Biochemist: The target is a protein of the polyketide cyclase / dehydrase and lipid transport family: MIGDRWGVTDSEISRRYPCDDFVVSPTLQAWRGVHVEAPADVVWPWVTQVRLAPYSYDWIDNLGRRSPRELVGLSEPRVGERFTTAGGRKLGRIVSVDPGIQLTATIIGAFMSYVLVPQEHHTRLLLKVVMQTTRWVALGLSVGDLIMARRQLVNLKQLAEHHHGGTAKD

The starting design is a 68-residue minibinder: QNPFEEVIKSILQLQQNALEEYLEAKAEDDDDDDDDDDKIKDIIFLIYLNFYFIIFTIFNLILVLLHQ

Predicted starting complex, target first:
Amino acid sequence: MIGDRWGVTDSEISRRYPCDDFVVSPTLQAWRGVHVEAPADVVWPWVTQVRLAPYSYDWIDNLGRRSPRELVGLSEPRVGERFTTAGGRKLGRIVSVDPGIQLTATIIGAFMSYVLVPQEHHTRLLLKVVMQTTRWVALGLSVGDLIMARRQLVNLKQLAEHHHGGTAKD
Amino acid sequence: QNPFEEVIKSILQLQQNALEEYLEAKAEDDDDDDDDDDKIKDIIFLIYLNFYFIIFTIFNLILVLLHQ
């Protein structure tokens, strides 16, 4: 499918993601990945702050509200908690969490897994999206997810790297 | 069968799913934030929701047209 793979390796596509357990025959499957020059314990708090804001294009999915650029000290996410906040409204639900390793949620009929894979002092931040829908809508969602998920992962990468660089200096 | 009809039906289902999640979240969060500011935020959110699904519908219908 067009745009279903961005920033991922063949092995990262072949691996199992927790979201795979929630959709038997997905018509939408999308894999996104970024390399983060920070260890997983630095990246993880930023991933969990998706509960506060989308961290993508704020003018598109956050009603122009700014996604927070500082860590606010959230508690560890729990199953059943709301997944994200968009434009001041909570959406989705967290369905699986392994702290520091993965966060899986459902939102508007889709399931999404954020997975952190440590590589010594760096992290691969991966996102897989699965959904069962019609083929045309799956194609349209794949394109839309590419645009929004790429921005989100790059934003989370940049925030984690800036936080890590500041912390290491101090 | 009809790919345009298939797209419209599927997108209406997505919109209904989004609205249902919105209503669930509102019912859970607060029991009692019944001020005018919340009503304005609700109206703006629903306008944006409609706008996004209209644009998404047009985009998907164009995809169908181009692949016919």
């Amino acid at each position: 499918m067009i745009g279903d793979r961005w920033g991922v390796t063949d092995s990262e596509i072949s691996r199992r993601y927790p979201c795979d357990d929630f959709v038997v025959s997905p018509t939408l499957q999308a894999w996104r990945g970024v390399h983060v020059e920070a260890p997983a314990d630095v990246v993880w708090p930023w991933v969990t702050q998706v509960r506060l804001a989308p961290y993508s294009y704020d003018w598109i999915d956050n009603l122009g509200r700014r996604s927070p650029r500082e860590l606010v000290g959230l508690s560890e996410p729990r199953v059943g908690e709301r997944f994200t906040t968009a434009g001041g409204r909570k959406l989705g639900r967290i369905v699986s969490v392994d702290p520091g390793i993965q966060l899986t949620a459902t939102i508007i009929g889709a399931f999404m897994s954020y997975v952190l894979v440590p590589q010594e002092h760096h992290t691969r931040l991966l996102l897989k999206v699965v959904m069962q829908t019609t083929r045309w809508v799956a194609l349209g969602l794949s394109v839309g997810d590419l645009i929004m998920a790429r921005r989100q992962l790059v934003n989370l990468k940049q925030l984690a790297e800036h936080h890590h660089g500041g912390t290491a200096k101090d | 069968q009809n790919p345009f009809e298939e797209v419209i039906k599927s997108i209406l289902q997505l919109q209904q799913n989004a609205l249902e999640e919105y209503l669930e979240a509102k019912a859970e969060d607060d029991d009692d934030d019944d001020d005018d500011d919340d009503k304005i935020k609700d109206i703006i959110f629903l306008i944006y929701l409609n706008f996004y699904f209209i644009i998404f519908t047009i985009f998907n219908l164009i995809l169908v047209l181009l692949h016919q």

How does it sit?

Structural biologist: Its two helices meet a hydrophobic patch around target Trp136 and Val137, a stretch around target Ile60 and Leu63, and several target arginines. All structures here are computed, and each binding change reflects a model's assessment of the interface rather than a measurement.

Biochemist: What is your estimate for the first trial, S10I with Y22F?

Structural biologist: Weaker binding, by this estimate, with no reliable pose. Binder Ser10 had hydrogen-bonded to target Thr134, and binder Tyr22 lay against target Arg89. Both lose a hydroxyl, and either loss could matter.

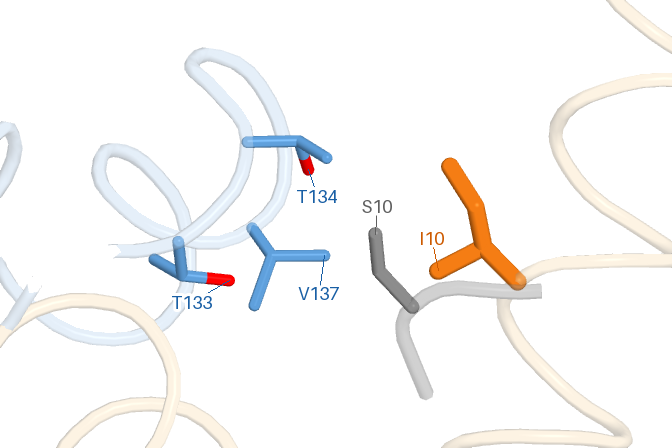
S10I overlaid on the earlier pose near target Thr134 and Val137, with the old side chain gray, the new orange and target residues blue. Throughout, dashed lines are the polar contacts of just the one model drawn; the discussion ignores those that don't recur across predictions.

Biochemist: Assume E21Y instead. Is binding predicted to drop?

Structural biologist: Yes, it is predicted to drop, and the placement becomes uncertain. Binder Glu21 hydrogen-bonds to the backbone of target Gly92 and Ile108, which a bulky ring probably cannot reproduce.

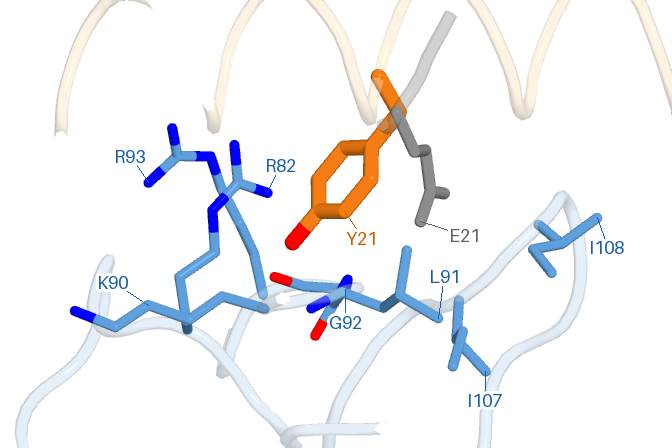
E21Y overlaid on the earlier pose near target Gly92 and Ile108.

Biochemist: Any penalty from Y48F?

Structural biologist: None predicted, and no bonus. Either ring rests on target Leu63, so the hydroxyl seems dispensable here. The starting design remains the running best.

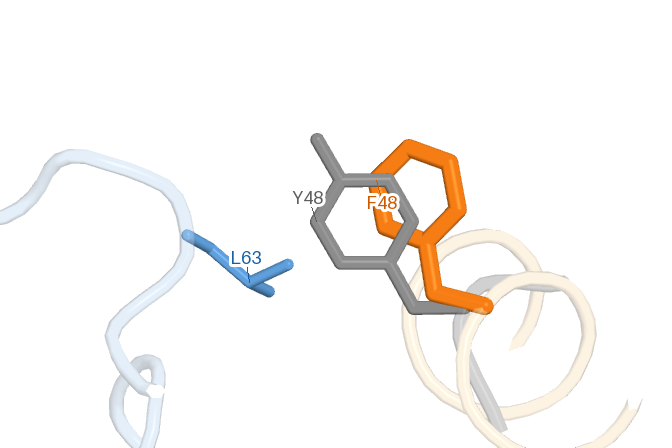
Y48F beside target Leu63.

Biochemist: What would you anticipate from H67L?

Structural biologist: A predicted improvement, making this the running best. Both residues touch target Trp136 from the end of the binder's second helix, but nonpolar leucine plausibly suits the indole better.

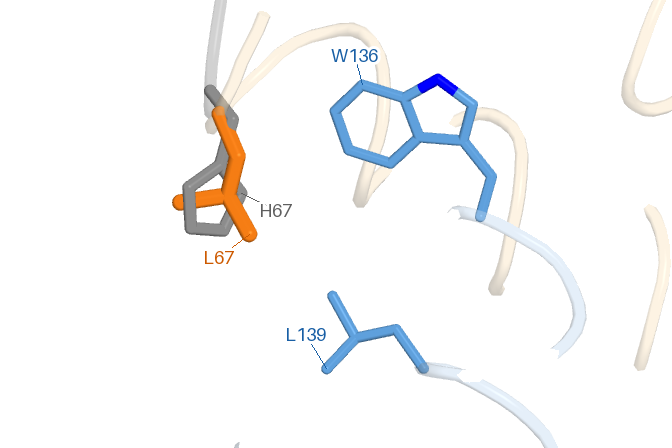
H67L beside target Trp136 and Leu139.

Biochemist: Does adding Y52R with N60T strengthen, weaken or preserve binding?

Structural biologist: It strengthens it, by this estimate, and both carry forward. Binder Tyr52 had hydrogen-bonded to the backbone of target Ile60; arginine instead lies against target Asp61, a compatible charge, while binder Tyr48 takes up the backbone bond. Binder Thr60 settles on target Trp136, which asparagine only grazed. Binder Glu24 loses its salt bridge to target Arg93. Neither substitution can take sole credit.

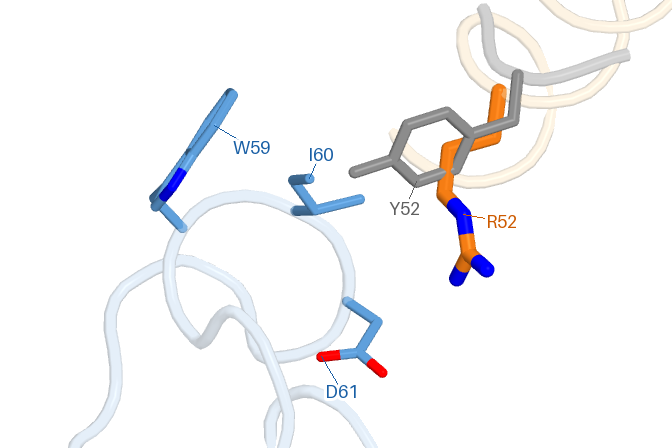
Y52R beside target Ile60 and Asp61.

Biochemist: Suppose D29E and Y48K come next. Does predicted binding fall?

Structural biologist: Yes, steeply, leaving no dependable pose. Binder Asp29 had paired with target Lys90, while binder Tyr48 bonded to the backbone of target Trp59 and Ile60 and covered target Leu63. Lysine may suit that nonpolar contact poorly, but the two effects are entangled.

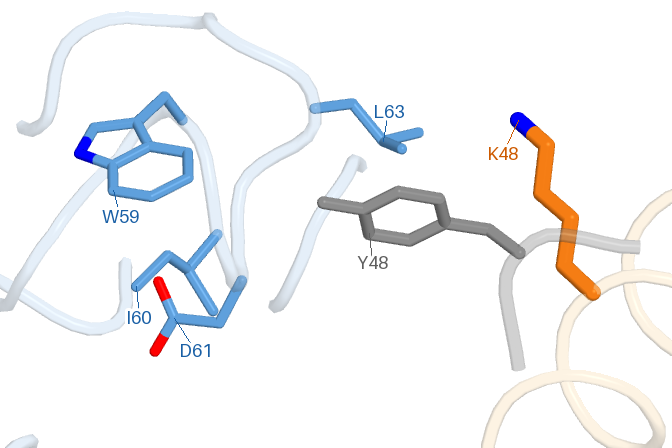
Y48K beside target Trp59, Ile60 and Leu63.

Biochemist: Does S10T cost anything?

Structural biologist: No, it brings a predicted bonus and joins the running best. Binder Ser10 by now only brushes target Thr134 and Val137; threonine contacts both and hydrogen-bonds to Thr134. It probably gains by adding a methyl while keeping the hydroxyl that isoleucine lacked. Binder Val7 also reaches target Val137, and binder Gln68 reaches target Trp136.

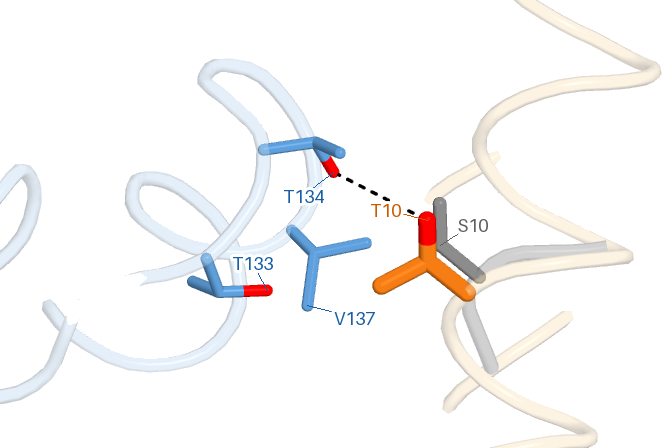
S10T beside target Thr134 and Val137.

Biochemist: What do you expect of Y48L?

Structural biologist: A decline in predicted binding. Leucine still touches target Leu63 but loses tyrosine's hydrogen bond to the backbone of target Ile60. Since phenylalanine was tolerated earlier, the missing ring may matter too.

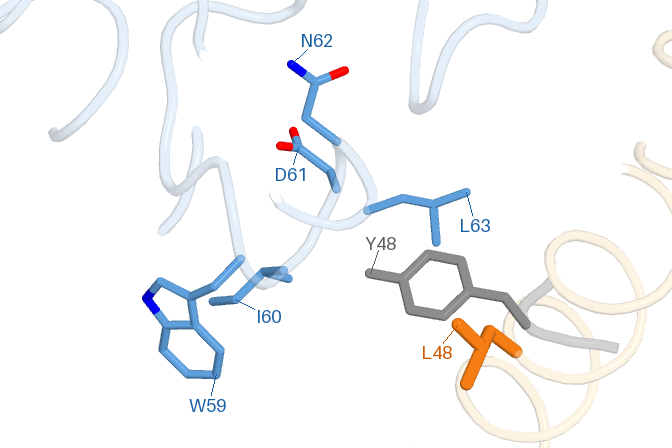
Y48L beside target Ile60 and Leu63.

Biochemist: And your estimate for E28Y?

Structural biologist: It weakens binding, by this estimate. Binder Glu28 forms salt bridges with target Arg82 and Arg93, whereas neutral tyrosine finds no lasting partner. A new hydrogen bond from binder Tyr22 to target Arg89 apparently cannot compensate.

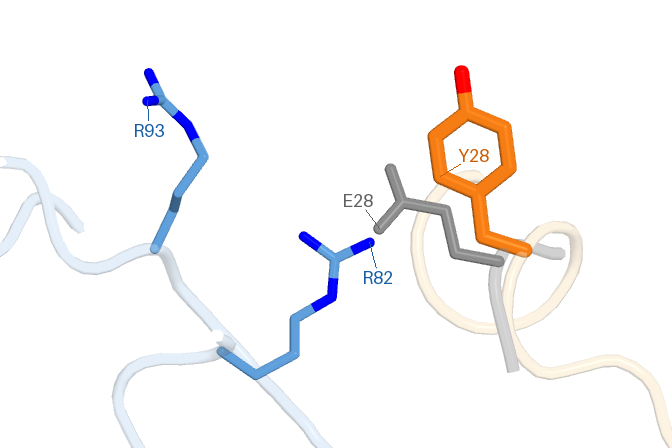
E28Y beside target Arg82 and Arg93.

Biochemist: With V64Y, is binding predicted to drop?

Structural biologist: Yes, it is. Both side chains meet target Trp136, but binder Gln68 loses its contact there, while binder Leu67 gains one with target Ile2. The larger ring may disturb the fit around the tryptophan.

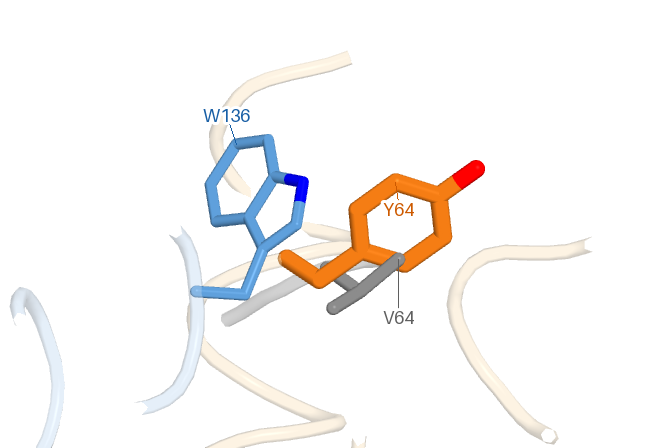
V64Y beside target Trp136.

Biochemist: Any penalty from K41E with Y48H?

Structural biologist: None; the prediction is a bonus, and both enter the running best. Binder Lys41 sat near the like charge of target Arg65, whereas glutamate bridges to target Arg65 and Arg89. Histidine keeps a ring on target Leu63 but gives up the bond to target Ile60, and binder Ala25 gains contact with target Lys90. The charge reversal is the plausible driver, though this trial does not isolate it.

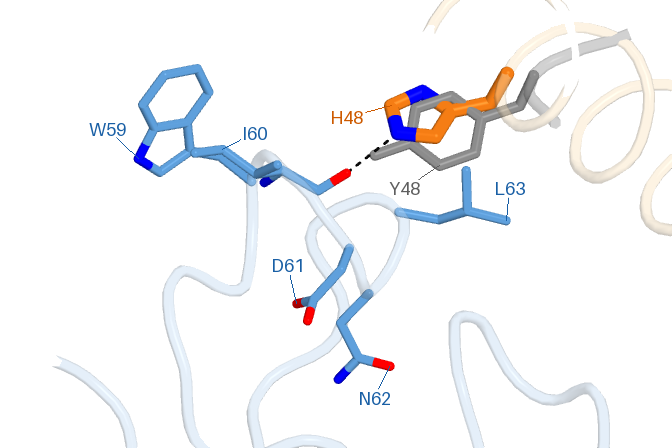
Y48H beside target Ile60 and Leu63.

Biochemist: What outcome would you anticipate for V64A?

Structural biologist: A predicted decline. Alanine still touches target Trp136, presumably covering less of it. With tyrosine also disfavored, valine seems a suitable size.

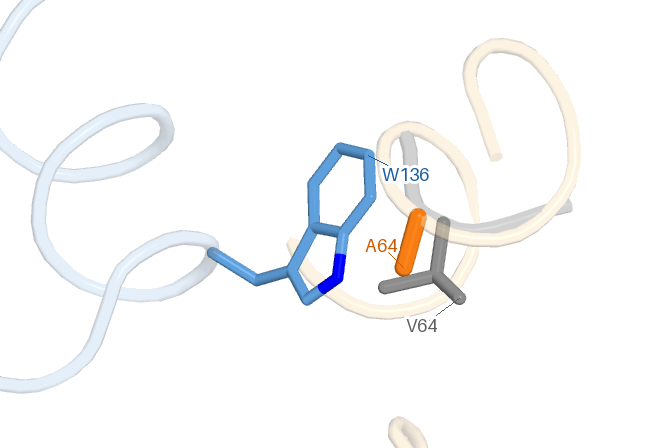
V64A beside target Trp136.

Biochemist: How would you estimate D29E alone?

Structural biologist: It preserves binding, by this estimate, and the running best stands. Neither acid holds a steady target contact, although binder Thr60 slips off target Trp136. This points toward Y48K in the earlier pairing, with the caveat that Asp29 had a salt bridge then.

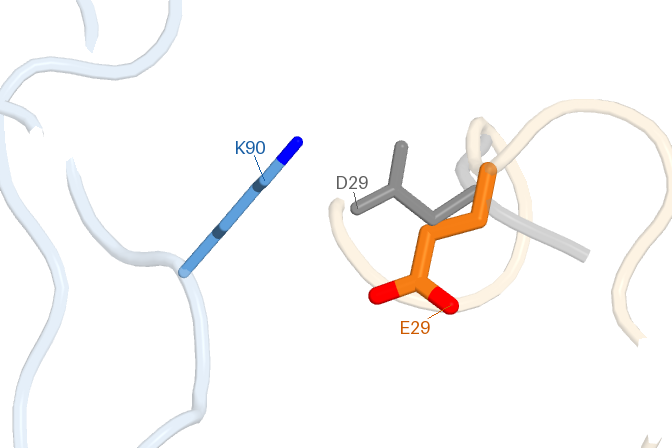
D29E near target Lys90.

Biochemist: Assume E28R and V64P. Would predicted binding drop?

Structural biologist: Yes, sharply, and no convincing pose emerges. Arginine puts positive charge where binder Glu28 paired with target Arg82 and Arg93. Proline may distort the helix where binder Val64 met target Trp136. Either could be responsible.

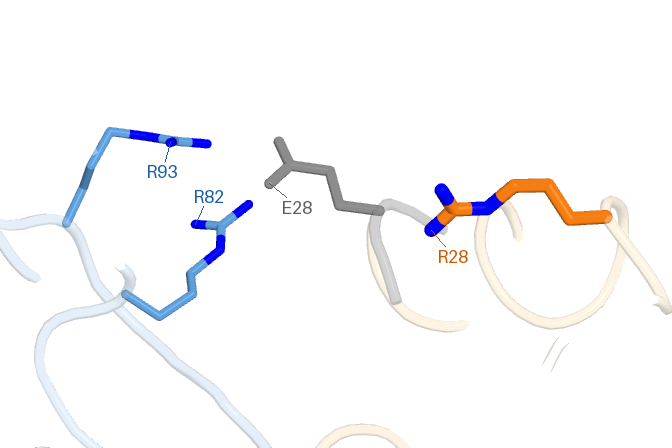
E28R overlaid on the earlier pose near target Arg82 and Arg93.

Biochemist: Is there a penalty for D42P with F45M?

Structural biologist: A large one is predicted, with the binder's position unresolved. Proline removes binder Asp42's salt bridge to target Arg89 and may strain the second helix. Methionine replaces the ring of binder Phe45, which lay against target Leu63 and Arg89. Their shares cannot be separated.

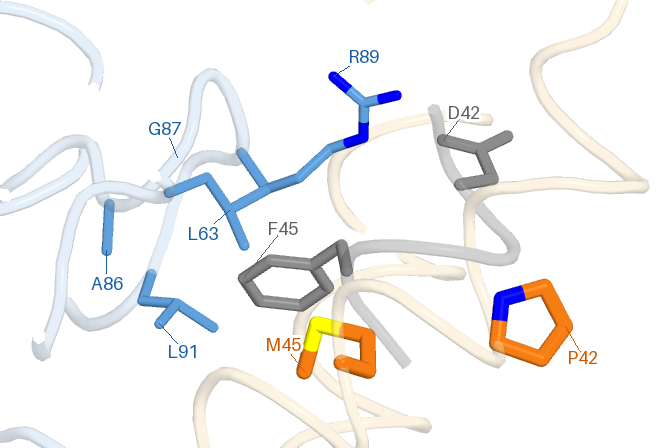
F45M and D42P overlaid on the earlier pose near target Leu63 and Arg89.

Biochemist: What would you expect from A18L with L63G?

Structural biologist: A large predicted decline, without a trustworthy pose. Binder Ala18 fits against target Ile108, where leucine might crowd. Glycine strips away the side chain of binder Leu63, which touched target Leu139, and tends to loosen helices. Both may contribute.

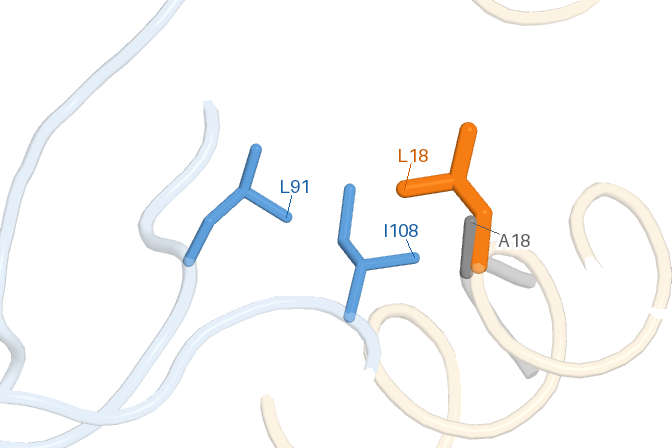
A18L beside target Leu91 and Ile108.

Biochemist: What is your estimate for E6P with I11N?

Structural biologist: Much weaker binding, by this estimate, and the pose is uncertain. Binder Glu6 rested on target Thr134, and binder Ile11 on target Val137. Proline could unsettle the first helix, or asparagine could spoil a hydrophobic contact.

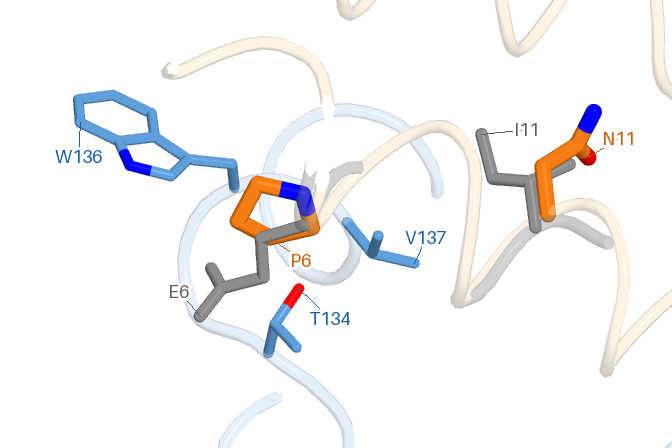
E6P and I11N beside target Thr134, Trp136 and Val137.

Biochemist: Which design is best overall?

Structural biologist: The one carrying S10T, K41E, Y48H, Y52R, N60T and H67L. Its modelled interface is confident, and its predicted binding is far better than at the start.

Its sequence is: QNPFEEVIKTILQLQQNALEEYLEAKAEDDDDDDDDDDKIEDIIFLIHLNFRFIIFTIFTLILVLLLQ

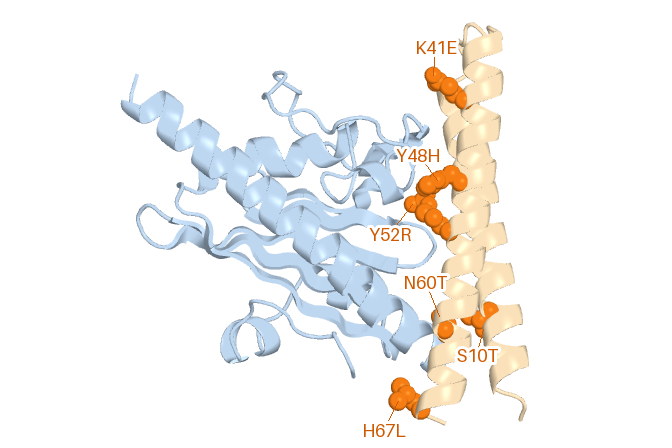
The final complex, with the target pale blue, the binder pale orange and side chains that differ from the start as orange spheres.

Biochemist: So what does this target want from a binder?

Structural biologist: The predictions favor nonpolar cover for the helix bearing target Trp136: binder Val64 and Leu67 on the tryptophan, with binder Ile11, Phe56, Phe59 and Leu63 on neighboring residues. They favor threonine at binder position 10, bonding to target Thr134, and apparently a ring at binder position 48, against target Leu63. Binder Arg52 and Thr60 are supported only as a pair.

On the polar side, they favor acids at binder positions 28, 41 and 42 facing the target's arginines, and binder Glu21 bonding to the target backbone. They argue against tyrosine at binder positions 21 and 28, and against going much larger or smaller at 64. Positive charge facing the arginines, and proline or glycine within the helices, also look best avoided, though that evidence comes from paired substitutions.